Reading a nanobody interface on a bacterial dehydratase

How can a binder cover a surface that mixes oily and aromatic side chains with charged ones? Burying the former is favorable, but burying a charge without a partner is costly. The surface here belongs to a putative bacterial pterin-4-alpha-carbinolamine dehydratase, and the binder is a nanobody. All structures and binding outcomes below are predictions from modeling, not measurements.

Target: MTTADELRARHCTPQTQALPEARVAALLALLDGWQREGKAIVRTFSFPYYAATLGFVNRIAPMIHEQDHHPELTVTYNRCTVRYWTHSVDGGQGGLSENDFICAARIDALYREAL

Starting nanobody: QVQLQESGGGLVQPGGSLRLSCAASGRTDSRYDMSWFRQAPGKEREFVATANWDDRDTFYADSVQGRFTVSRDNAKNTVYLQMNSLKPEDTAVYYCAIHDRKSFTFKPLYWGQGTQVTVSS

Predicted complex (target, then binder):
């Protein structure tokens, strides 16, 4: 059985097929605070002030760069919303791949370690 | 150097209200932001609400927006958290914290000891 720790330890690889819905549900259940939104998973992280919000973006940026798998980030004064999906799967129609869940788990760990 | 003491926690039924207080003692600069965090069993500590040092701006986590109100009395170096419409998922230890909002880390300068809030039938 895959755990969140095992998921976080994996590395993103090129993906061509979207995950089956049963697999999406299983991976999403390993994460706390992430929700399905259409073809994506989304979590909003909240902070006490703007510099902390930007600091979170700076903290996750090296992981995003190293994994070469990029989220949509929406940054407000005290919130950063992270939206992950994989555009290249299913012939470019897009969907969720294991990469989305790997990066979500890594971001959760980086958030947890920041406190 | 600075000590934070939370109070006002307790047991309350869903839909109920509680008011938490946190007094800062020792050498404080009233220009620091005061905030509330919480940690539910088995979960990471998370931001709840902040009141900036000039008492003009308040900010809230999505999960509590519209239900919780933070305020502060700078003369008493005290921050308050009015918690309304409480839900079982609000059950946690609530911590007071002081931040330097110029810092790019959100790790607080000081943490309080925590006060338990339990929302249960």
């Amino acid at each position: 059985m895959t755990t969140a720790d095992e998921l976080r330890a994996r590395h993103c690889t090129p993906q061509t097929q979207a995950l089956p819905e049963a697999r999406v549900a299983a991976l999403l259940a390993l994460l706390d605070g992430w929700q399905r939104e259409g073809k994506a998973i989304v979590r909003t992280f909240s902070f006490p002030y703007y510099a902390a919000t930007l600091g979170f973006v700076n903290r996750i940026a090296p992981m995003i760069h190293e994994q070469d798998h990029h989220p949509e980030l929406t940054v407000t004064y005290n919130r950063c919303t992270v939206r992950y999906w994989t555009h290249s799967v299913d012939g470019g129609q897009g969907g969720l791949s294991e990469n989305d869940f790997i990066c979500a788990a890594r971001i959760d760990a980086l958030y947890r370690e920041a406190l | 150097q600075v000590q934070l003491q939370e109070s006002g926690g307790g047991l309350v039924q869903p839909g109920g209200s509680l008011r938490l207080s946190c007094a800062a003692s020792g050498r404080t600069d009233s220009r620091y932001d005061m905030s509330w965090f919480r940690q539910a069993p088995g979960k990471e500590r998370e931001f709840v609400a902040t009141a900036n040092w000039d008492d003009r701006d308040t900010f809230y986590a999505d999960s509590v927006q519209g239900r919780f109100t933070v305020s502060r009395d700078n003369a008493k170096n005290t921050v308050y958290l009015q918690m309304n419409s409480l839900k079982p998922e609000d059950t946690a230890v609530y911590y007071c914290a002081i931040h330097d909002r110029k810092s790019f880390t959100f790790k607080p300068l000081y943490w309080g000891q925590g006060t338990q809030v339990t929302v249960s039938s």

Numbering is sequential along each chain, not by an antibody scheme. Mutations are always in the binder, and each mutant is built on and compared with the best design so far, initially the starting nanobody.

Problem: Is the CDR3 mutant D100Y predicted to bind more tightly?

Solution: No, about as tightly, so it is set aside. Either residue hydrogen-bonds to target Y49 through backbone, which may explain the indifference.

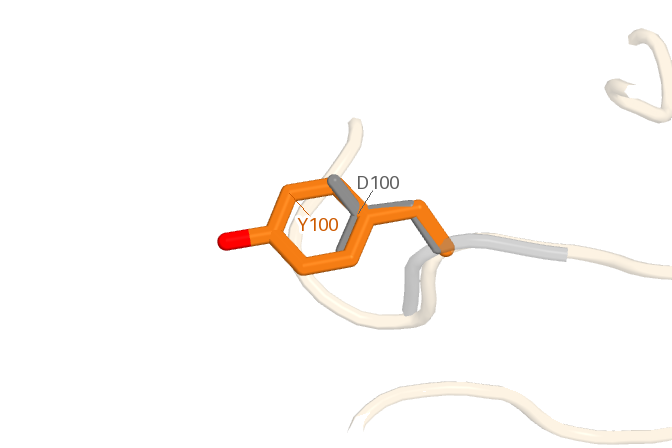
D100Y has no target residue near enough to draw; close-ups show old side chains gray, new ones orange and target residues blue. The close-ups each come from a single predicted structure, whose polar contacts are dashed; the discussion ignores those that don't recur across predictions.

Problem: Assess whether R101Y with F106L, both in CDR3, damages predicted binding.

Solution: It doesn't; binding is stable, and neither is adopted. Position 101 still meets target Y49. Leucine keeps target F47, Y111 and A114 but gives up P48, A52 and L115. A new backbone hydrogen bond from binder K107 to target A114 may compensate.

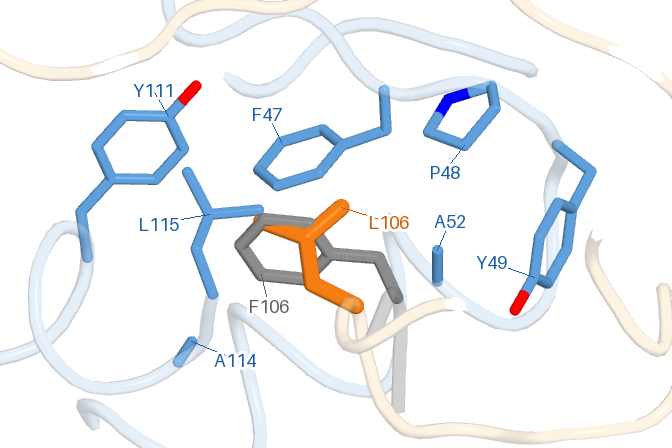
F106L with target F47, Y111, A114 and L115.

Problem: With F106K, does the modeled hold on the target change?

Solution: Yes, it weakens greatly. No reliable binding arrangement emerges, probably because a charge replaces a ring nestled among hydrophobic target residues.

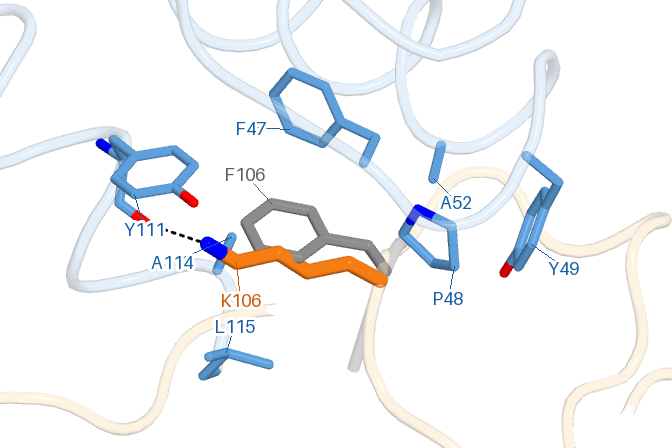
F106K with target F47, A52, Y111 and L115.

Problem: How does the CDR3 pair K102G and F104P compare in predicted affinity?

Solution: It falls short. Position 102 only grazes target A51 either way. F104 lies against target helix residues A51, L54 and G55, whereas proline merely brushes that helix, suggesting lost hydrophobic coverage.

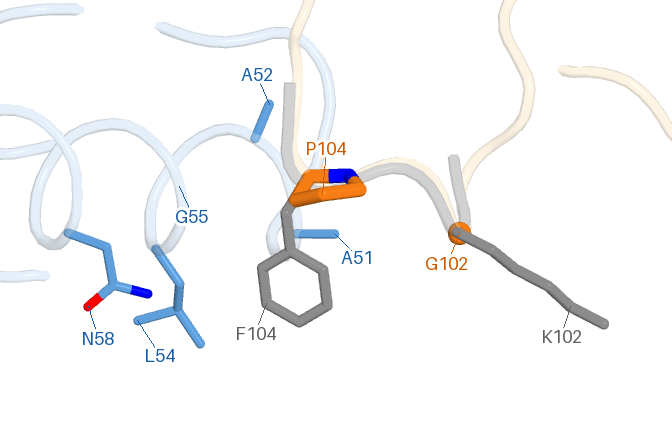
K102G and F104P with target A51, L54 and G55.

Problem: Is F104W with F106S predicted to bind more tightly?

Solution: No, far less tightly. The model cannot place this mutant with confidence. Small, polar serine plausibly leaves the hydrophobic patch uncovered, though tryptophan may contribute.

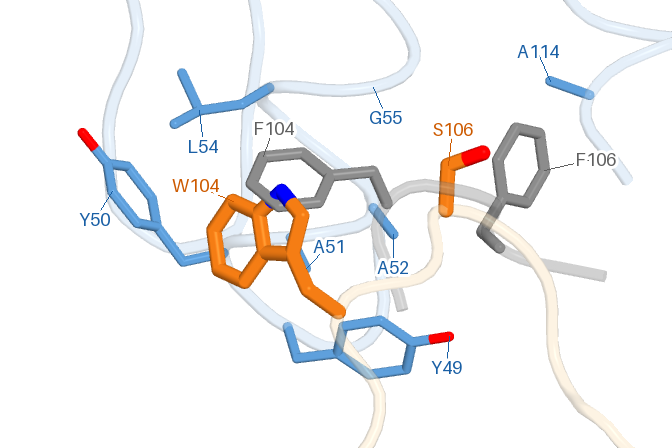
F104W and F106S with target A51, A52, L54 and A114.

Problem: Assess whether F104W with K107Y in CDR3 damages predicted binding.

Solution: It does; binding suffers. Tryptophan retains target A51 and L54 but loses G55, and binder Y60 loses its backbone hydrogen bond to target R79. Tyrosine's closer contact with target A114 apparently cannot compensate.

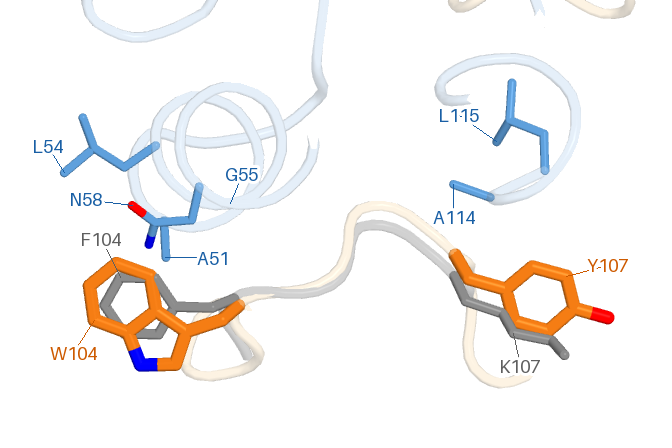
F104W and K107Y with target A51, L54 and A114.

Problem: With D100E and R101L, does the modeled hold change?

Solution: Yes, it loosens. Position 100 loses its backbone hydrogen bond to target Y49, and leucine lacks arginine's steady contact with that residue. Either loss could matter, even as binder K107 gains target L115.

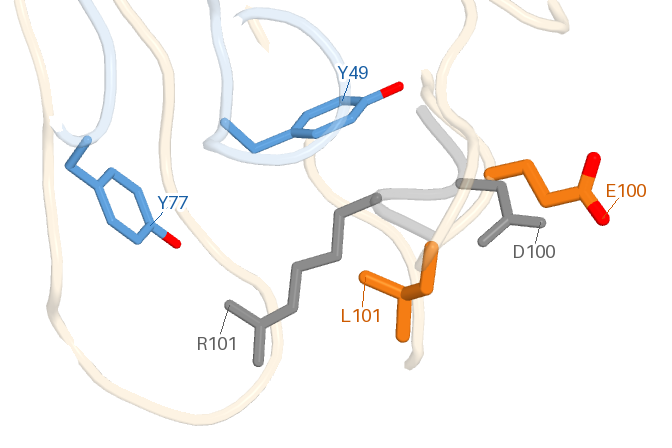
D100E and R101L with target Y49 and Y77.

Problem: How does F59M in CDR2, with F106N, compare in predicted affinity?

Solution: It falls short. Methionine preserves contact with target Y77 and N78, but asparagine keeps only L115 of the patch that F106 covers, making it the likelier cause.

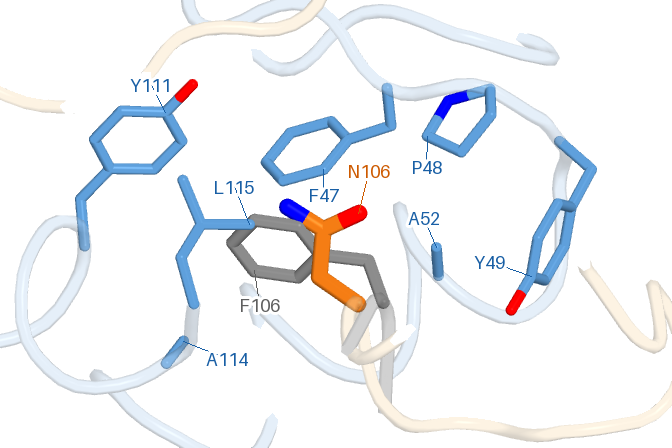
F106N with target F47, Y111, A114 and L115.

Problem: Is D100S with R101Y predicted to bind more tightly?

Solution: No, less tightly. Both positions keep their interactions with target Y49, so the contacts do not explain the decline.

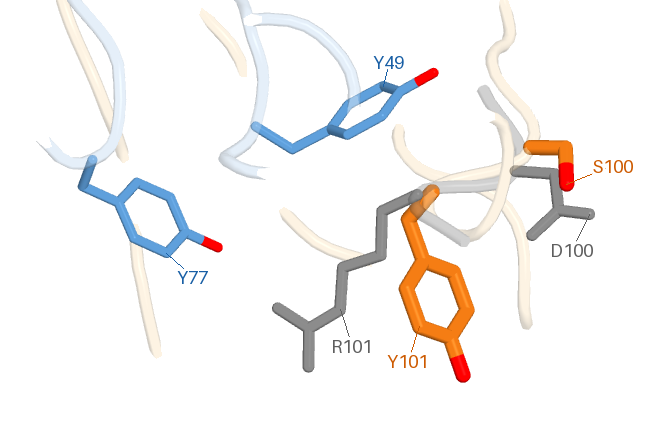
D100S and R101Y with target Y49 and Y77.

Problem: Assess whether F59V with H99N in CDR3 damages predicted binding.

Solution: It doesn't; binding improves, and this becomes the best design so far. Valine still meets target Y77 and N78, while asparagine keeps Y49 and releases P48. Smaller side chains may fit more comfortably, but neither mutation can be credited alone.

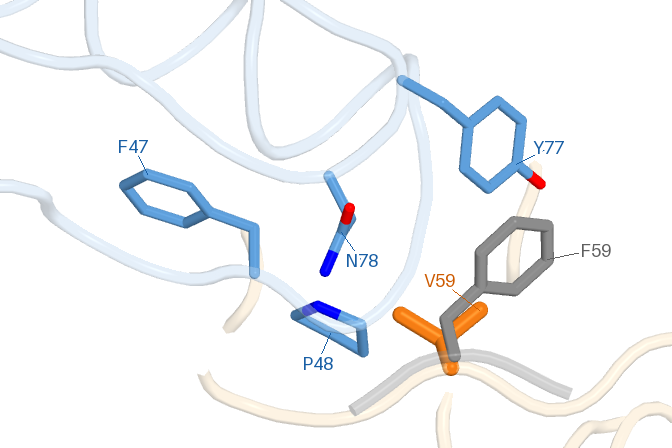
F59V with target P48, Y77 and N78.

Problem: With the reversion V59F plus F104A, does the modeled hold change?

Solution: Yes, it weakens. Position 59 keeps target Y77 and N78, but alanine only skims the target helix and loses L54. The missing ring at 104 is a plausible cause, although the reversion may share responsibility.

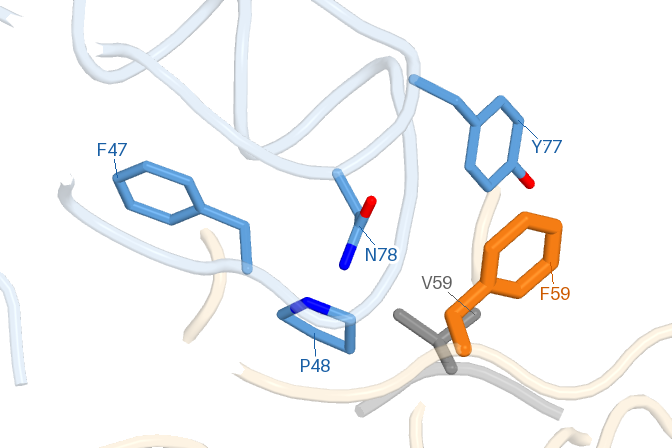
V59F with target P48, Y77 and N78.

Problem: How does the CDR2 pair T50L and V59L compare in predicted affinity?

Solution: It falls far short. No dependable complex is modeled. T50 rests against target P48 and V59 against Y77 and N78, so two larger side chains may crowd these loops.

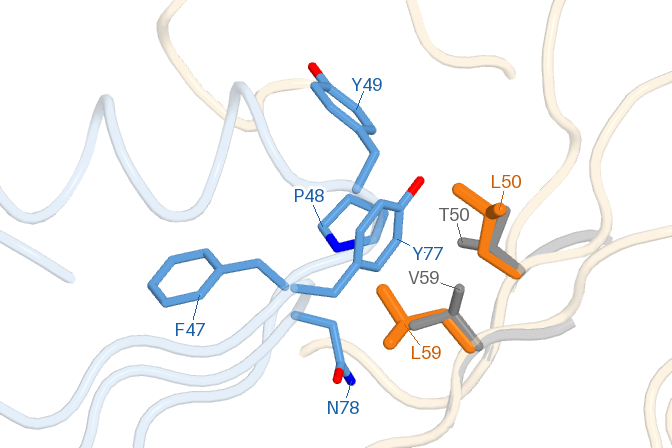
T50L and V59L, overlaid on the earlier pose, with target P48, Y77 and N78.

Problem: Is the CDR3 mutant S103R predicted to bind more tightly?

Solution: Yes, more tightly, making it the best design so far. Arginine only grazes target A51 and gives up serine's backbone hydrogen bond to Y49. The benefit seems indirect: binder D33, F106 and W111 gain target Y49, R59 and L115, respectively, although binder Y60 and D62 lose backbone hydrogen bonds.

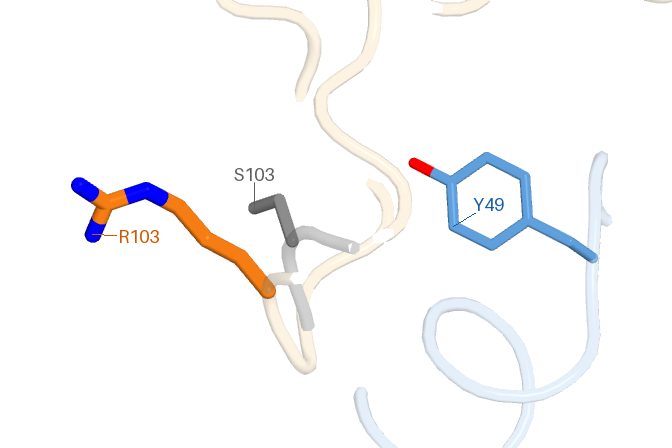
S103R with target Y49.

Problem: Assess whether F104W with F106V damages predicted binding.

Solution: It does; binding suffers. Tryptophan matches phenylalanine's contacts with target A51 and L54. Valine gains target P48 but loses A52, F56, R59 and Y111, suggesting it is too short to fill the site.

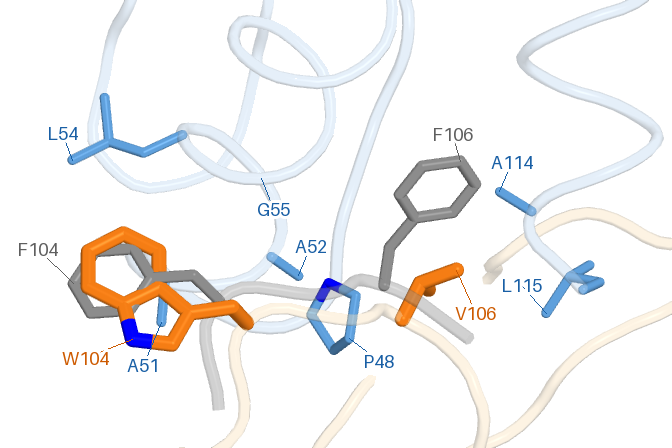
F104W and F106V with target A51, A52, L54 and A114.

Problem: With F106W and K107E, does the modeled hold change?

Solution: Yes, it strengthens, and this is now the best design so far. Tryptophan covers target F47, F56, R59, Y111, A114 and L115 and hydrogen-bonds to Y111's backbone, which phenylalanine's ring cannot do. Glutamate settles against target A114, and binder T105 regains a backbone hydrogen bond to target Y49. Either mutation may contribute.

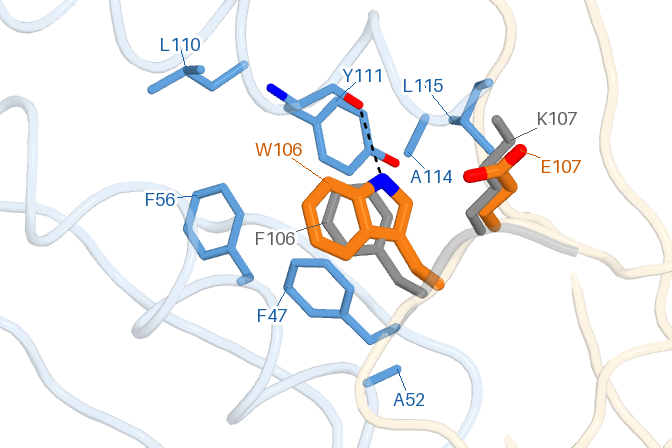
F106W and K107E with target F47, F56, Y111 and A114.

Problem: How does R101K with T105L in CDR3 compare in predicted affinity?

Solution: It falls far short. Lysine still touches target Y49 but lacks the hydrogen bond that R101 now makes to target Y77. Leucine retains the backbone bond to Y49, so any harm from it is not evident in its contacts.

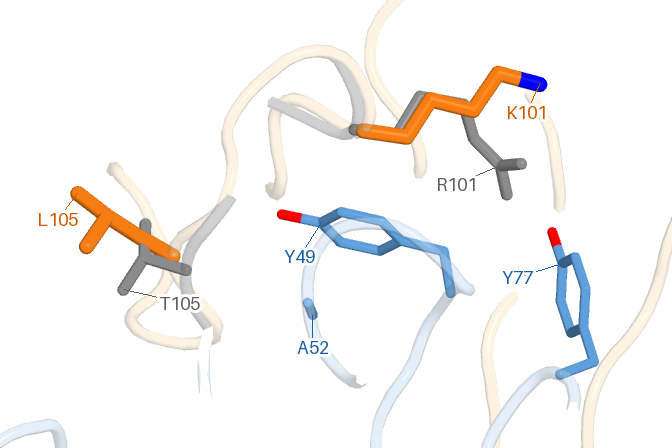
R101K and T105L with target Y49, A52 and Y77.

Problem: Is D33N in CDR1, with T50L, predicted to bind more tightly?

Solution: No, less tightly. Position 33 loses its faint contact with target Y49. Leucine still meets target P48, but binder V59 loses target Y77, again consistent with crowding.

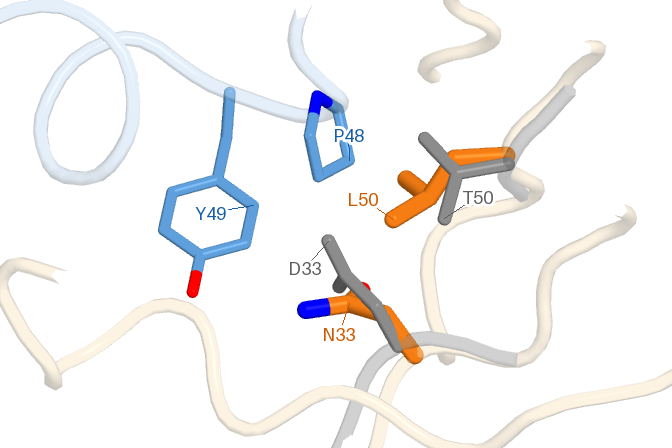
D33N and T50L with target P48 and Y49.

Problem: Assess whether T105K damages predicted binding.

Solution: It does, severely. The backbone bond to target Y49 survives, but binder R101 loses its hydrogen bond to target Y77 and binder V59 loses target P48. As with T105L, binder W106 newly touches target G55, suggesting that a longer side chain at 105 shifts the loop.

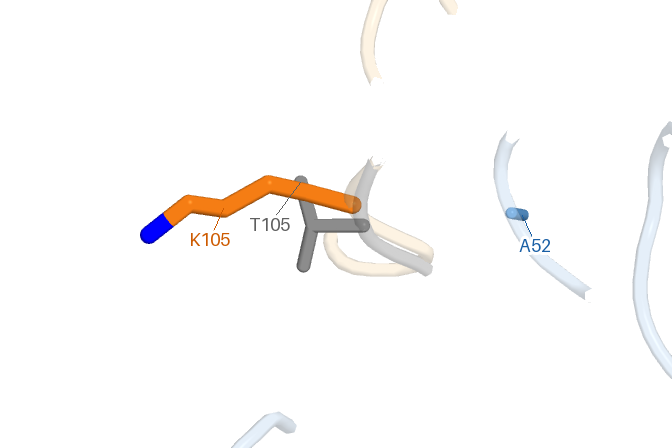
T105K with target A52.

Problem: How does D100T with F104K compare in predicted affinity?

Solution: It falls far short. The model finds no convincing placement. Putting a charge against hydrophobic target A51 and L54 is a likely cause, though threonine's effect is not separated.

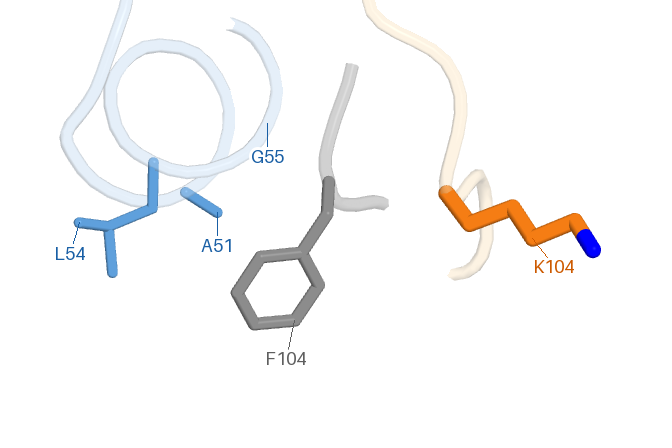
F104K, overlaid on the earlier pose, with target A51, L54 and G55.

The best design overall carries F59V, H99N, S103R, F106W and K107E. It is predicted to bind far better than the starting nanobody, with a confidently modeled interface.

Final nanobody: QVQLQESGGGLVQPGGSLRLSCAASGRTDSRYDMSWFRQAPGKEREFVATANWDDRDTVYADSVQGRFTVSRDNAKNTVYLQMNSLKPEDTAVYYCAINDRKRFTWEPLYWGQGTQVTVSS

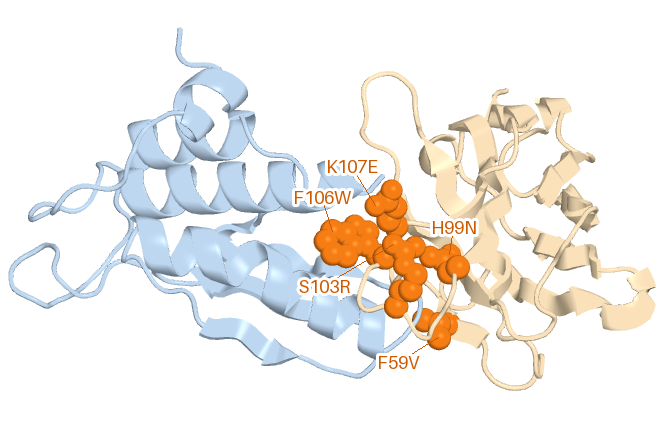
The final complex, with the target pale blue, the binder pale orange and mutated side chains as orange spheres.

The predictions favor a large hydrophobic side chain at binder position 106, covering target F47, F56, Y111, A114 and L115. Tryptophan, paired with E107, does best, while mutants with a small, polar or charged residue at 106 fare worse. Phenylalanine is favored at 104, against target A51 and L54, although its replacements all come with other mutations.

Around target Y49, the models favor backbone hydrogen bonds from binder D100 and T105, with R101 reaching to target Y77. Arginine helps at 103, apparently indirectly. Compact T50, V59 and N99 suit the target loops, and binder K43, E44 and D62 form salt bridges with target D32, R112 and R79, respectively. The predictions argue against charges on the hydrophobic patches and against longer side chains at 50 or 105.